The target is 7,8-dihydroneopterin aldolase from Syntrophomonadaceae, and the binder is a small 80-residue protein.

Target sequence: MDSIILKGLEFMACHGVLPQEKSEPQPFIVDAHLYLDLRAAAVSDDLARGVDYSQVYQSIEAVVQGSTFNLIETLAENIARRILEEYPVEAAAITVKKPQAPMPGPFQYAGVHIFRERS

Starting binder, the first reference: GELSEEEKEIREEKRKMLMDIRRNVFRRDLRRLKAQGASEEEIKALVEKYRRAAKAQPNIHSKKDEKEFDKVLEKFVKEQ

The structures and the binding outcomes here are all computed; no measured affinity supports them, so read each one as a prediction.

Could Ile21His plus Arg32Lys, both in the binder's helix 1, boost its avidity for the target?

Result: No, the mutant is predicted to bind far more weakly, so the reference stays as it is. In the reference, Ile21 lies against target Glu10, Pro27 and Ile29, while Arg32 forms a salt bridge with target Glu61. The model finds no reliable placement for the mutant. Histidine is more polar than isoleucine and may suit the Pro27 and Ile29 surface poorly, whereas lysine at least keeps the positive charge. The two substitutions are not separated, though.

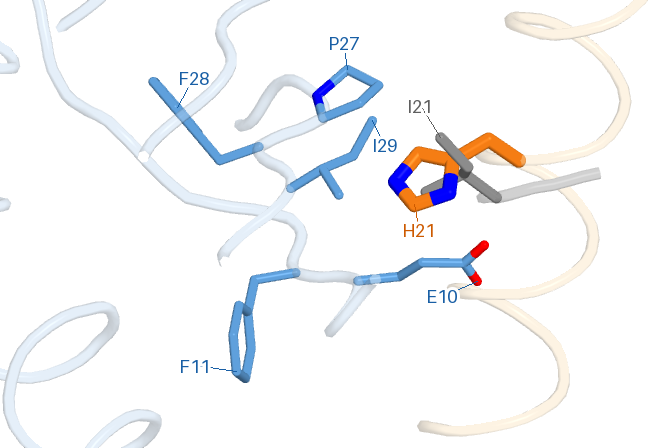
Binder substitution Ile21His laid onto the earlier design's pose, near target Glu10, Pro27 and Ile29, with the old side chain gray, the new one orange and the target's residues blue. Dashes in these pictures mark polar contacts in a single prediction; a bond that most other predictions lack is treated as absent in the text.

True or false: the mutant with Met17Trp in helix 1 and Gln57Arg in the loop after helix 2 would outperform the reference in binding the target.

Result: True, it is predicted to bind better, and it becomes the new reference. Met17 touches target Pro99; Trp17 keeps that contact and adds Ile29. Gln57 hydrogen-bonds to target Gln100 and rests on it; Arg57 gives up the hydrogen bond but touches both Gln26 and Gln100. Tryptophan's broad aromatic surface probably helps it cover the two nonpolar residues, but the pair is tested together, so the gain cannot be assigned to either one.

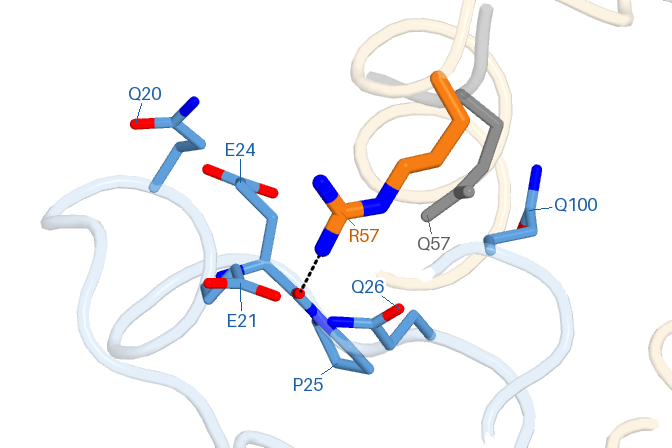
Binder substitution Gln57Arg, with target Gln26 and Gln100 among the residues drawn.

Choose one label for Leu18Ile in helix 1 together with Ala53Glu in helix 2: beneficial, detrimental or neutral.

Result: Neutral; predicted binding is about the same, and the reference is kept. Ile18 touches the same target residues as Leu18 did: Pro27, Pro99 and Gln100. Glu53, like Ala53, sits against target Pro25. Elsewhere, Trp17 gains Tyr109, while Lys14 loses a hydrogen bond to the backbone of Gln108, Arg22 loses its hydrogen bond to Gln100, and Tyr50 loses Met12. Leucine and isoleucine are similar in size and both nonpolar, which may be why position 18 tolerates the swap.

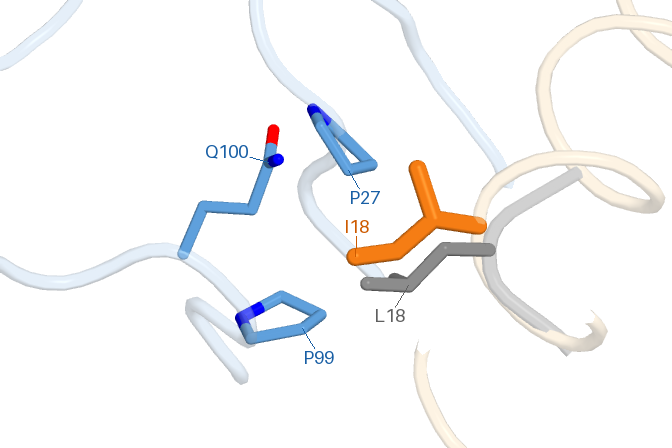
Binder substitution Leu18Ile beside target Pro27, Pro99 and Gln100.

How does the mutant with Arg11Lys and Arg22Gly, both in helix 1, look for binding?

Result: Poor; binding is predicted to deteriorate, and the reference stands. Arg11 touches target Pro106, and Lys11 has no lasting contact. Arg22 lies against target Met12 and hydrogen-bonds to Gln100; Gly22 only grazes Met12. Lys49 gains a contact with Pro25, which evidently does not compensate. Glycine has no side chain to replace what arginine was doing, a likely part of the loss, although Arg11Lys may contribute too.

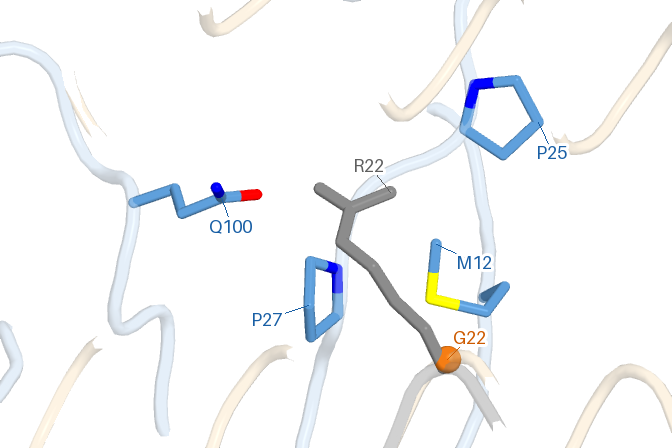
Binder substitution Arg22Gly, with target Met12 and Gln100 among the residues drawn.

What happens to binding if we go with Lys14Arg, Arg28Leu and Arg32Leu, all in helix 1?

Result: Binding is predicted to get much weaker, and the reference does not change. Lys14 hydrogen-bonds to the backbone of target Pro99, Phe107 and Gln108. Arg28 hydrogen-bonds to Tyr57 and forms a salt bridge with Glu61, which Arg32 also pairs with. The mutant has no trustworthy modelled pose. Two leucines remove both positive charges facing the negative Glu61, a plausible cause, but the effect of Lys14Arg remains hidden within the trio.

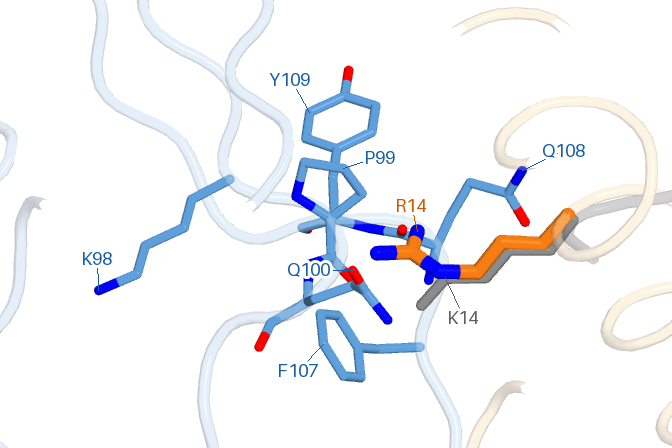
Binder substitution Lys14Arg laid onto the earlier design's pose, near target Pro99, Phe107 and Gln108.

Could Lys49Val, Tyr50Phe and Ala54Leu, all in helix 2, boost the binder's avidity for the target?

Result: Yes, the mutant is predicted to bind better, and it becomes the reference. Lys49 only brushes target Pro25, while Val49 settles against it. Phe50 keeps Tyr50's contact with Met12. Position 54 has no steady target contact before or after. His61, in the loop beyond helix 2, gains a hydrogen bond to Gln100. Nonpolar valine probably suits proline better than charged lysine does, but the three substitutions share the credit.

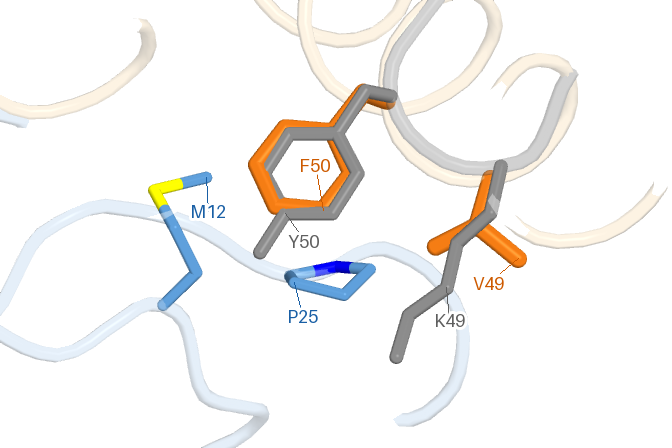
Binder substitutions Tyr50Phe and Lys49Val beside target Met12 and Pro25.

True or false: the mutant with Glu6Ala and Glu9Lys in helix 1 and His61Tyr in the loop after helix 2 would outperform the reference.

Result: True, it is predicted to bind better, and it is carried forward as the reference. Positions 6 and 9 have no steady target contact in either version. His61 hydrogen-bonds to target Gln100, whereas Tyr61 just skims it. Nearby, Arg57 leaves Gln26 and Gln100, now touching Glu24 and hydrogen-bonding to the backbone of Pro25, and Ala56 gains a hydrogen bond from its own backbone to Gln20. These shifts accompany the gain, but the contacts do not show which substitution produces it.

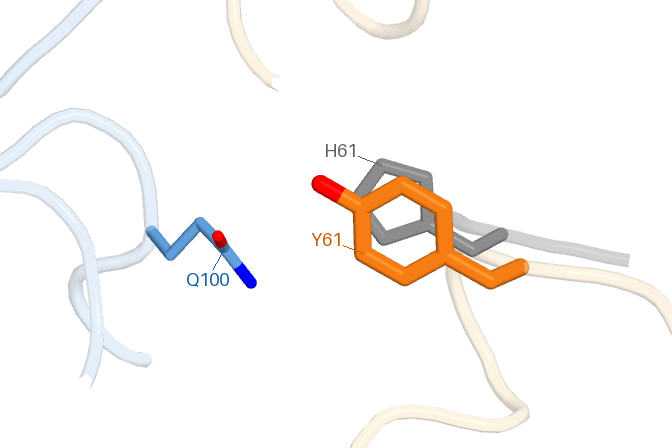
Binder substitution His61Tyr near target Gln100.

Choose one label for Asn24Arg and Arg31Lys in helix 1 with Phe76Leu in helix 3: beneficial, detrimental or neutral.

Result: Neutral; binding is predicted to stay about level, so the reference is retained. Asn24 hydrogen-bonds to target Glu10, and Arg24 replaces that with a salt bridge to the same residue. Positions 31 and 76 have no steady target contact before or after. Arginine's positive charge suits the negative Glu10, so one polar link probably just stands in for another.

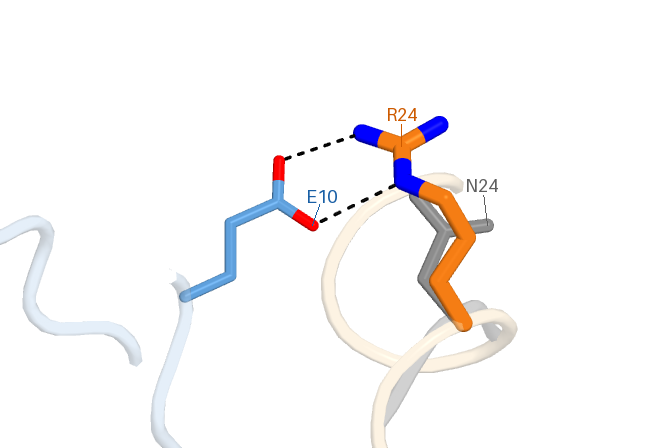
Binder substitution Asn24Arg beside target Glu10.

How does the mutant with Ile21Lys and Arg28Ser in helix 1 and Arg52His in helix 2 look for binding?

Result: Poor; binding is predicted to deteriorate badly, and the reference stays. Ile21 covers target Glu10, Pro27 and Ile29, Arg28 holds Tyr57 and Glu61, and Arg52 forms a salt bridge with Glu24. None of the replacements has a dependable modelled position. Lysine brings a charge to a largely nonpolar contact, and serine gives up a charge opposite Glu61; either could hurt, and the trio does not say which matters most.

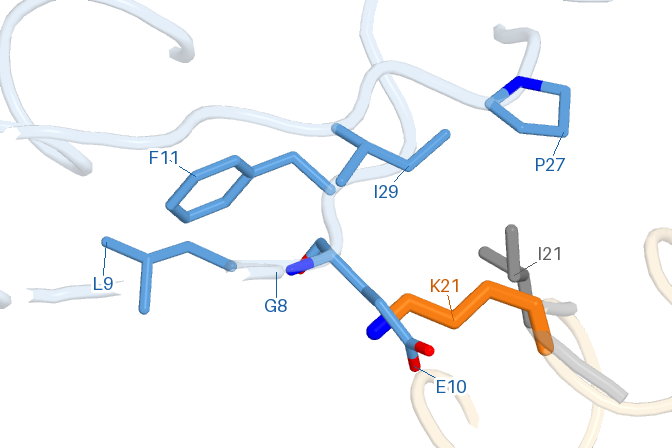
Binder substitution Ile21Lys laid onto the earlier design's pose, with target Glu10, Pro27 and Ile29 among the residues drawn.

What happens to binding if we go with Arg52Val and Ala56Gly in helix 2 plus Arg57Met in the following loop?

Result: It is predicted to become much weaker, leaving the reference in place. Arg52 loses its salt bridge with target Glu24, and Val52 finds no steady contact. Gly56 loses the backbone hydrogen bond to Gln20 and the contacts with Gln20 and Glu24. Met57 moves to Gln100, abandoning Glu24 and the backbone of Pro25. Lys14 also loses its contacts with Gln108. Removing two positive charges near Glu24 is a likely contributor, though Ala56Gly changes at the same time.

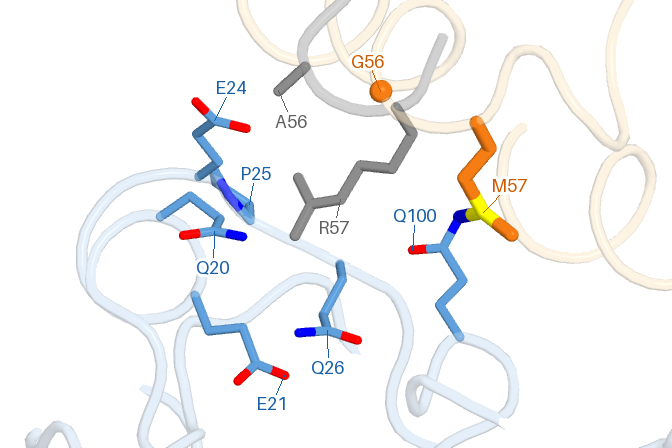
Binder substitutions Arg57Met and Ala56Gly near target Gln20, Glu24, Pro25 and Gln100.

Could Trp17Gln in helix 1 and Arg52Asn in helix 2 boost the avidity of the binder for the target?

Result: No, they are predicted to reduce binding greatly, and the reference is unchanged. Trp17 lies against target Ile29 and Pro99, and Arg52 pairs with Glu24. The mutant cannot be placed with confidence. Glutamine is smaller and more polar than tryptophan, and asparagine carries no charge to offer Glu24, so both changes look unfavorable on paper, but their shares cannot be divided.

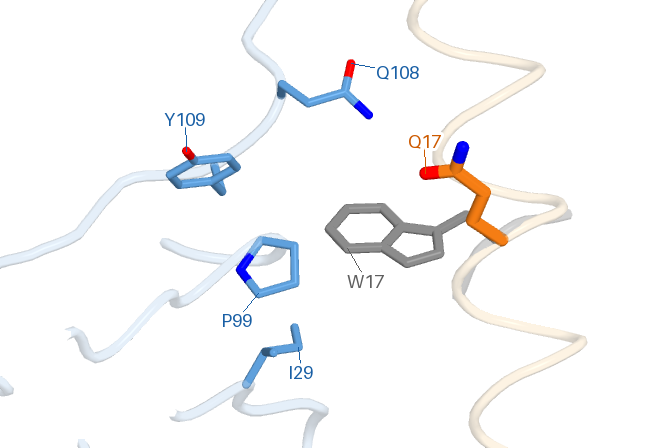
Binder substitution Trp17Gln laid onto the earlier design's pose, with target Ile29 and Pro99 among the residues drawn.

True or false: the mutant with Trp17Ala and Ile21Ala in helix 1 and Ala56Ile in helix 2 would outperform the reference.

Result: False, it is predicted to underperform by a wide margin, and the reference remains. Trp17 and Ile21 both contact target Ile29, with Trp17 also on Pro99 and Ile21 on Glu10 and Pro27. Ala56 sits close to Gln20 and Glu24. The modelled pose of the mutant is unreliable. Alanine is nonpolar but small, so the loss of bulk at 17 and 21 is a reasonable suspect; the bulkier Ile56 may matter as well.

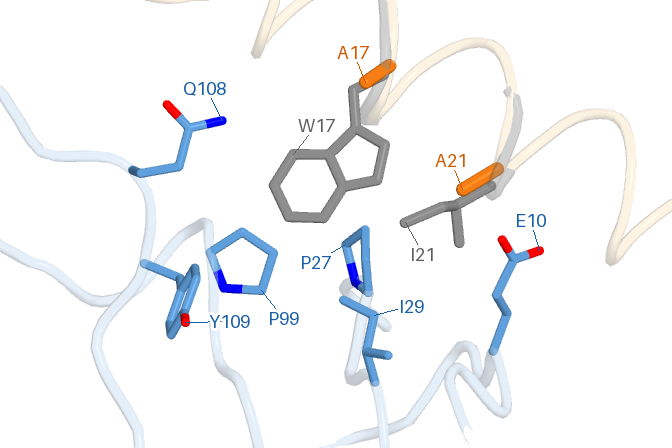
Binder substitutions Ile21Ala and Trp17Ala laid onto the earlier design's pose, near target Glu10, Pro27, Ile29 and Pro99.

Choose one label for Val25Asp and Arg28Thr in helix 1 with Tyr61Ser in the loop after helix 2: beneficial, detrimental or neutral.

Result: Detrimental; predicted binding falls sharply, and the reference is kept. Val25 nestles against target Glu10, Phe11 and Met12, Arg28 bonds with Tyr57 and Glu61, and Tyr61 has only a marginal contact with Gln100. No firm pose emerges for the mutant. Aspartate puts a negative charge near Glu10, while threonine removes a positive one near Glu61, so unfavorable charge is a likely theme, with no single culprit isolated.

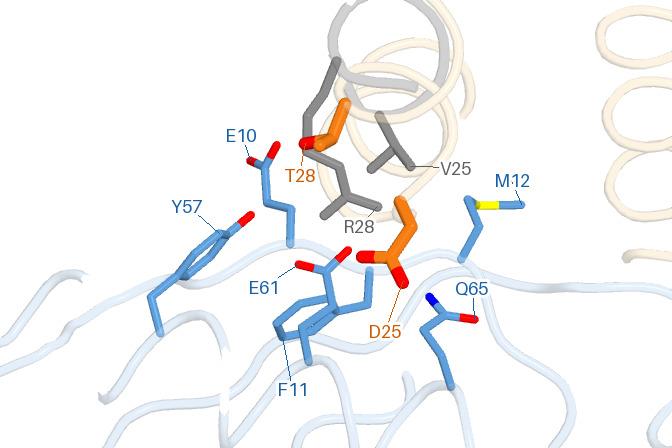
Binder substitutions Val25Asp and Arg28Thr laid onto the earlier design's pose, near target Glu10, Phe11, Met12, Tyr57 and Glu61.

How does the mutant with Arg57Gln and Tyr61Phe in the loop after helix 2, plus Phe76Leu in helix 3, look for binding?

Result: Unremarkable, with predicted binding about unchanged, so the reference holds. Arg57 touches target Glu24 and hydrogen-bonds to the backbone of Glu24 and Pro25; Gln57 instead hydrogen-bonds to Gln100 and rests on it. Phe61 barely meets Gln100, as Tyr61 did, and position 76 stays clear of the target. Ala56 loses its backbone hydrogen bond to Gln20. Polar glutamine probably makes up for arginine by finding another polar partner.

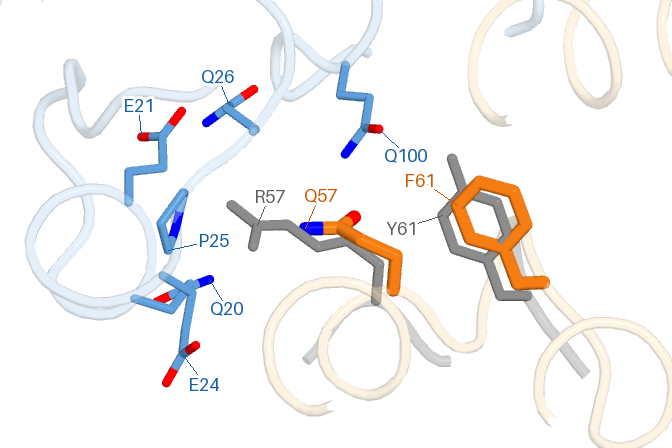
Binder substitutions Arg57Gln and Tyr61Phe, with target Glu24, Pro25 and Gln100 among the residues drawn.

What happens to binding if we go with Trp17Met in helix 1 and Glu66Gln in helix 3?

Result: It is predicted to get much weaker, and the reference does not move. Trp17's contacts with target Ile29 and Pro99 vanish, and Met17 finds no steady replacement. Position 66 has no steady target contact either way. Arg57 also loses its contact with Glu24. Since only position 17 meets the target directly, the loss of tryptophan's large aromatic surface is the likelier explanation, although Glu66Gln is not ruled out.

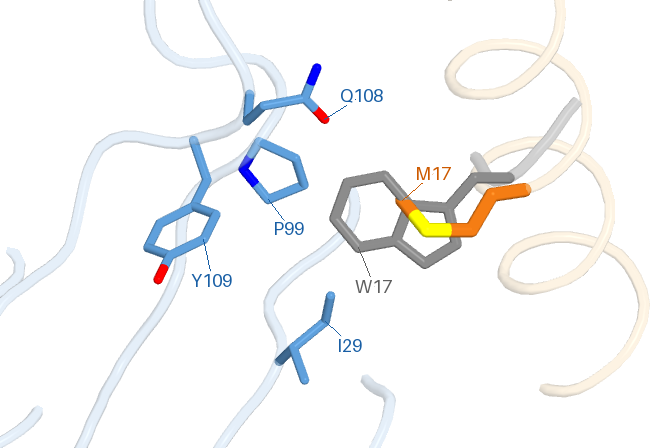
Binder substitution Trp17Met, with target Ile29 and Pro99 among the residues drawn.

Could Arg22Lys and Val25Leu, both in helix 1, boost the binder's avidity for the target?

Result: No, they are predicted to reduce binding, and the reference stays. Lys22 keeps Arg22's contacts with target Met12 and Pro27 and its hydrogen bond to Gln100. Leu25 still touches Glu10, Phe11 and Met12. The losses lie nearby: Ile21 no longer reaches Ile29, and Asn24 loses its hydrogen bond to Glu10. Leucine is larger than valine and may disturb these neighbors, but the contacts do not settle it.

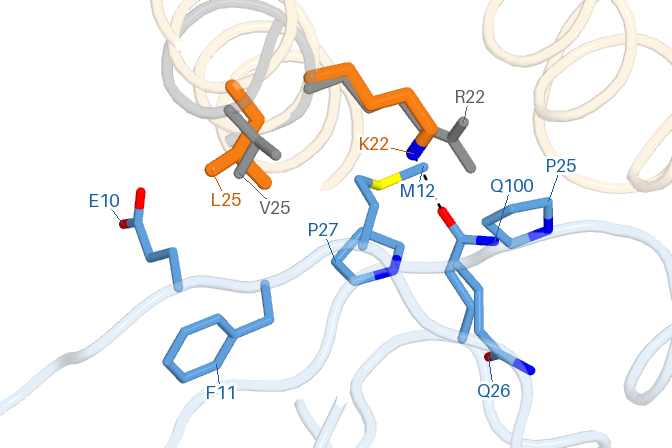
Binder substitutions Arg22Lys and Val25Leu near target Glu10, Phe11, Met12, Pro27 and Gln100.

True or false: the mutant with Lys14Met and Arg28Pro in helix 1 and Arg52Leu in helix 2 would outperform the reference.

Result: False, it is predicted to underperform heavily, and the reference is not replaced. Lys14 hydrogen-bonds to the backbone of target Pro99, Phe107 and Gln108, Arg28 forms a salt bridge with Glu61, and Arg52 does so with Glu24. The model gives the mutant no clear seat on the target. All three replacements are uncharged, so lost polar and charged links probably weigh on it, in proportions that remain unknown.

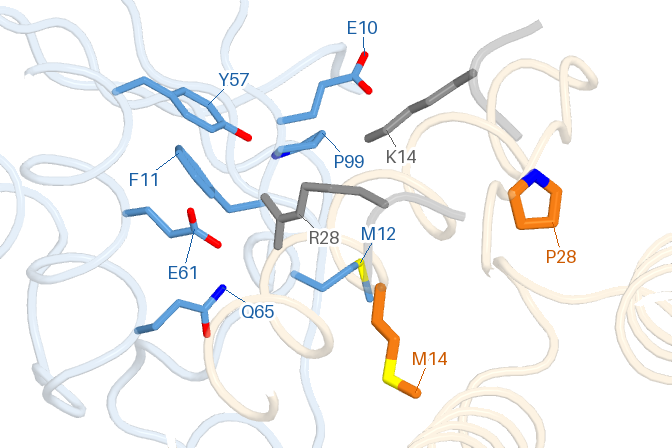
Binder substitutions Lys14Met and Arg28Pro laid onto the earlier design's pose, with target Tyr57, Glu61 and Pro99 among the residues drawn.

The overall best is therefore the mutant carrying Glu6Ala, Glu9Lys, Met17Trp, Lys49Val, Tyr50Phe, Ala54Leu, Gln57Arg and His61Tyr, predicted to bind far better than the starting design.

Final binder: GELSEAEKKIREEKRKWLMDIRRNVFRRDLRRLKAQGASEEEIKALVEVFRRALKARPNIYSKKDEKEFDKVLEKFVKEQ

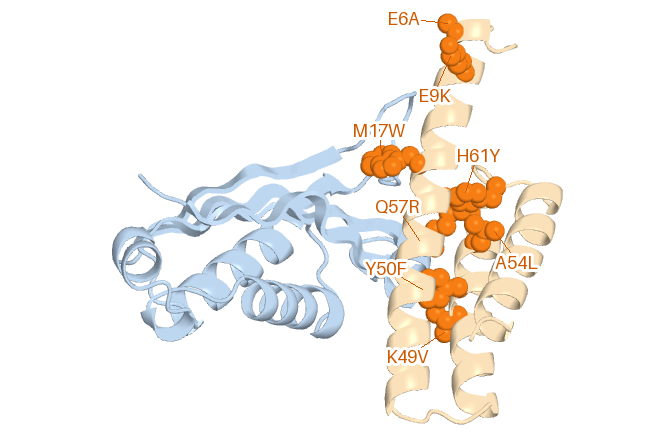
The whole final complex, with the target pale blue, the binder pale orange and the side chains that differ from the start shown as orange spheres.

What does this target want from a binder? The predictions favor a helix 1 that carries most of the interface. Position 17 favors a large aromatic: tryptophan covers Ile29 and Pro99, and glutamine, alanine and methionine all accompany large losses. Position 21 favors bulky nonpolar isoleucine; histidine, lysine and alanine all fare badly, always in company. Position 18 accepts leucine or isoleucine. Position 25 favors compact, nonpolar valine, with aspartate and perhaps leucine best avoided.

Charge matters around these residues. Arginine at 28 and 32 faces Glu61, and arginine at 52 faces Glu24; the mutants that remove these charges do much worse, though never through one substitution alone. Lysine at 14 reaches the backbone around Pro99 and Phe107, and its replacements also fail only in groups. Position 22 favors a long, positively charged side chain over glycine, while position 24 accepts asparagine or arginine opposite Glu10.

Helix 2 appears to favor nonpolar residues at 49 and 50, near Pro25 and Met12, and small alanine at 56, with glycine and isoleucine both suspect there. Position 57 is more forgiving: arginine and glutamine come out level, each with its own polar partners. Above all, the predictions advise against trimming the nonpolar core of helix 1 or stripping the positive charges that face Glu24 and Glu61.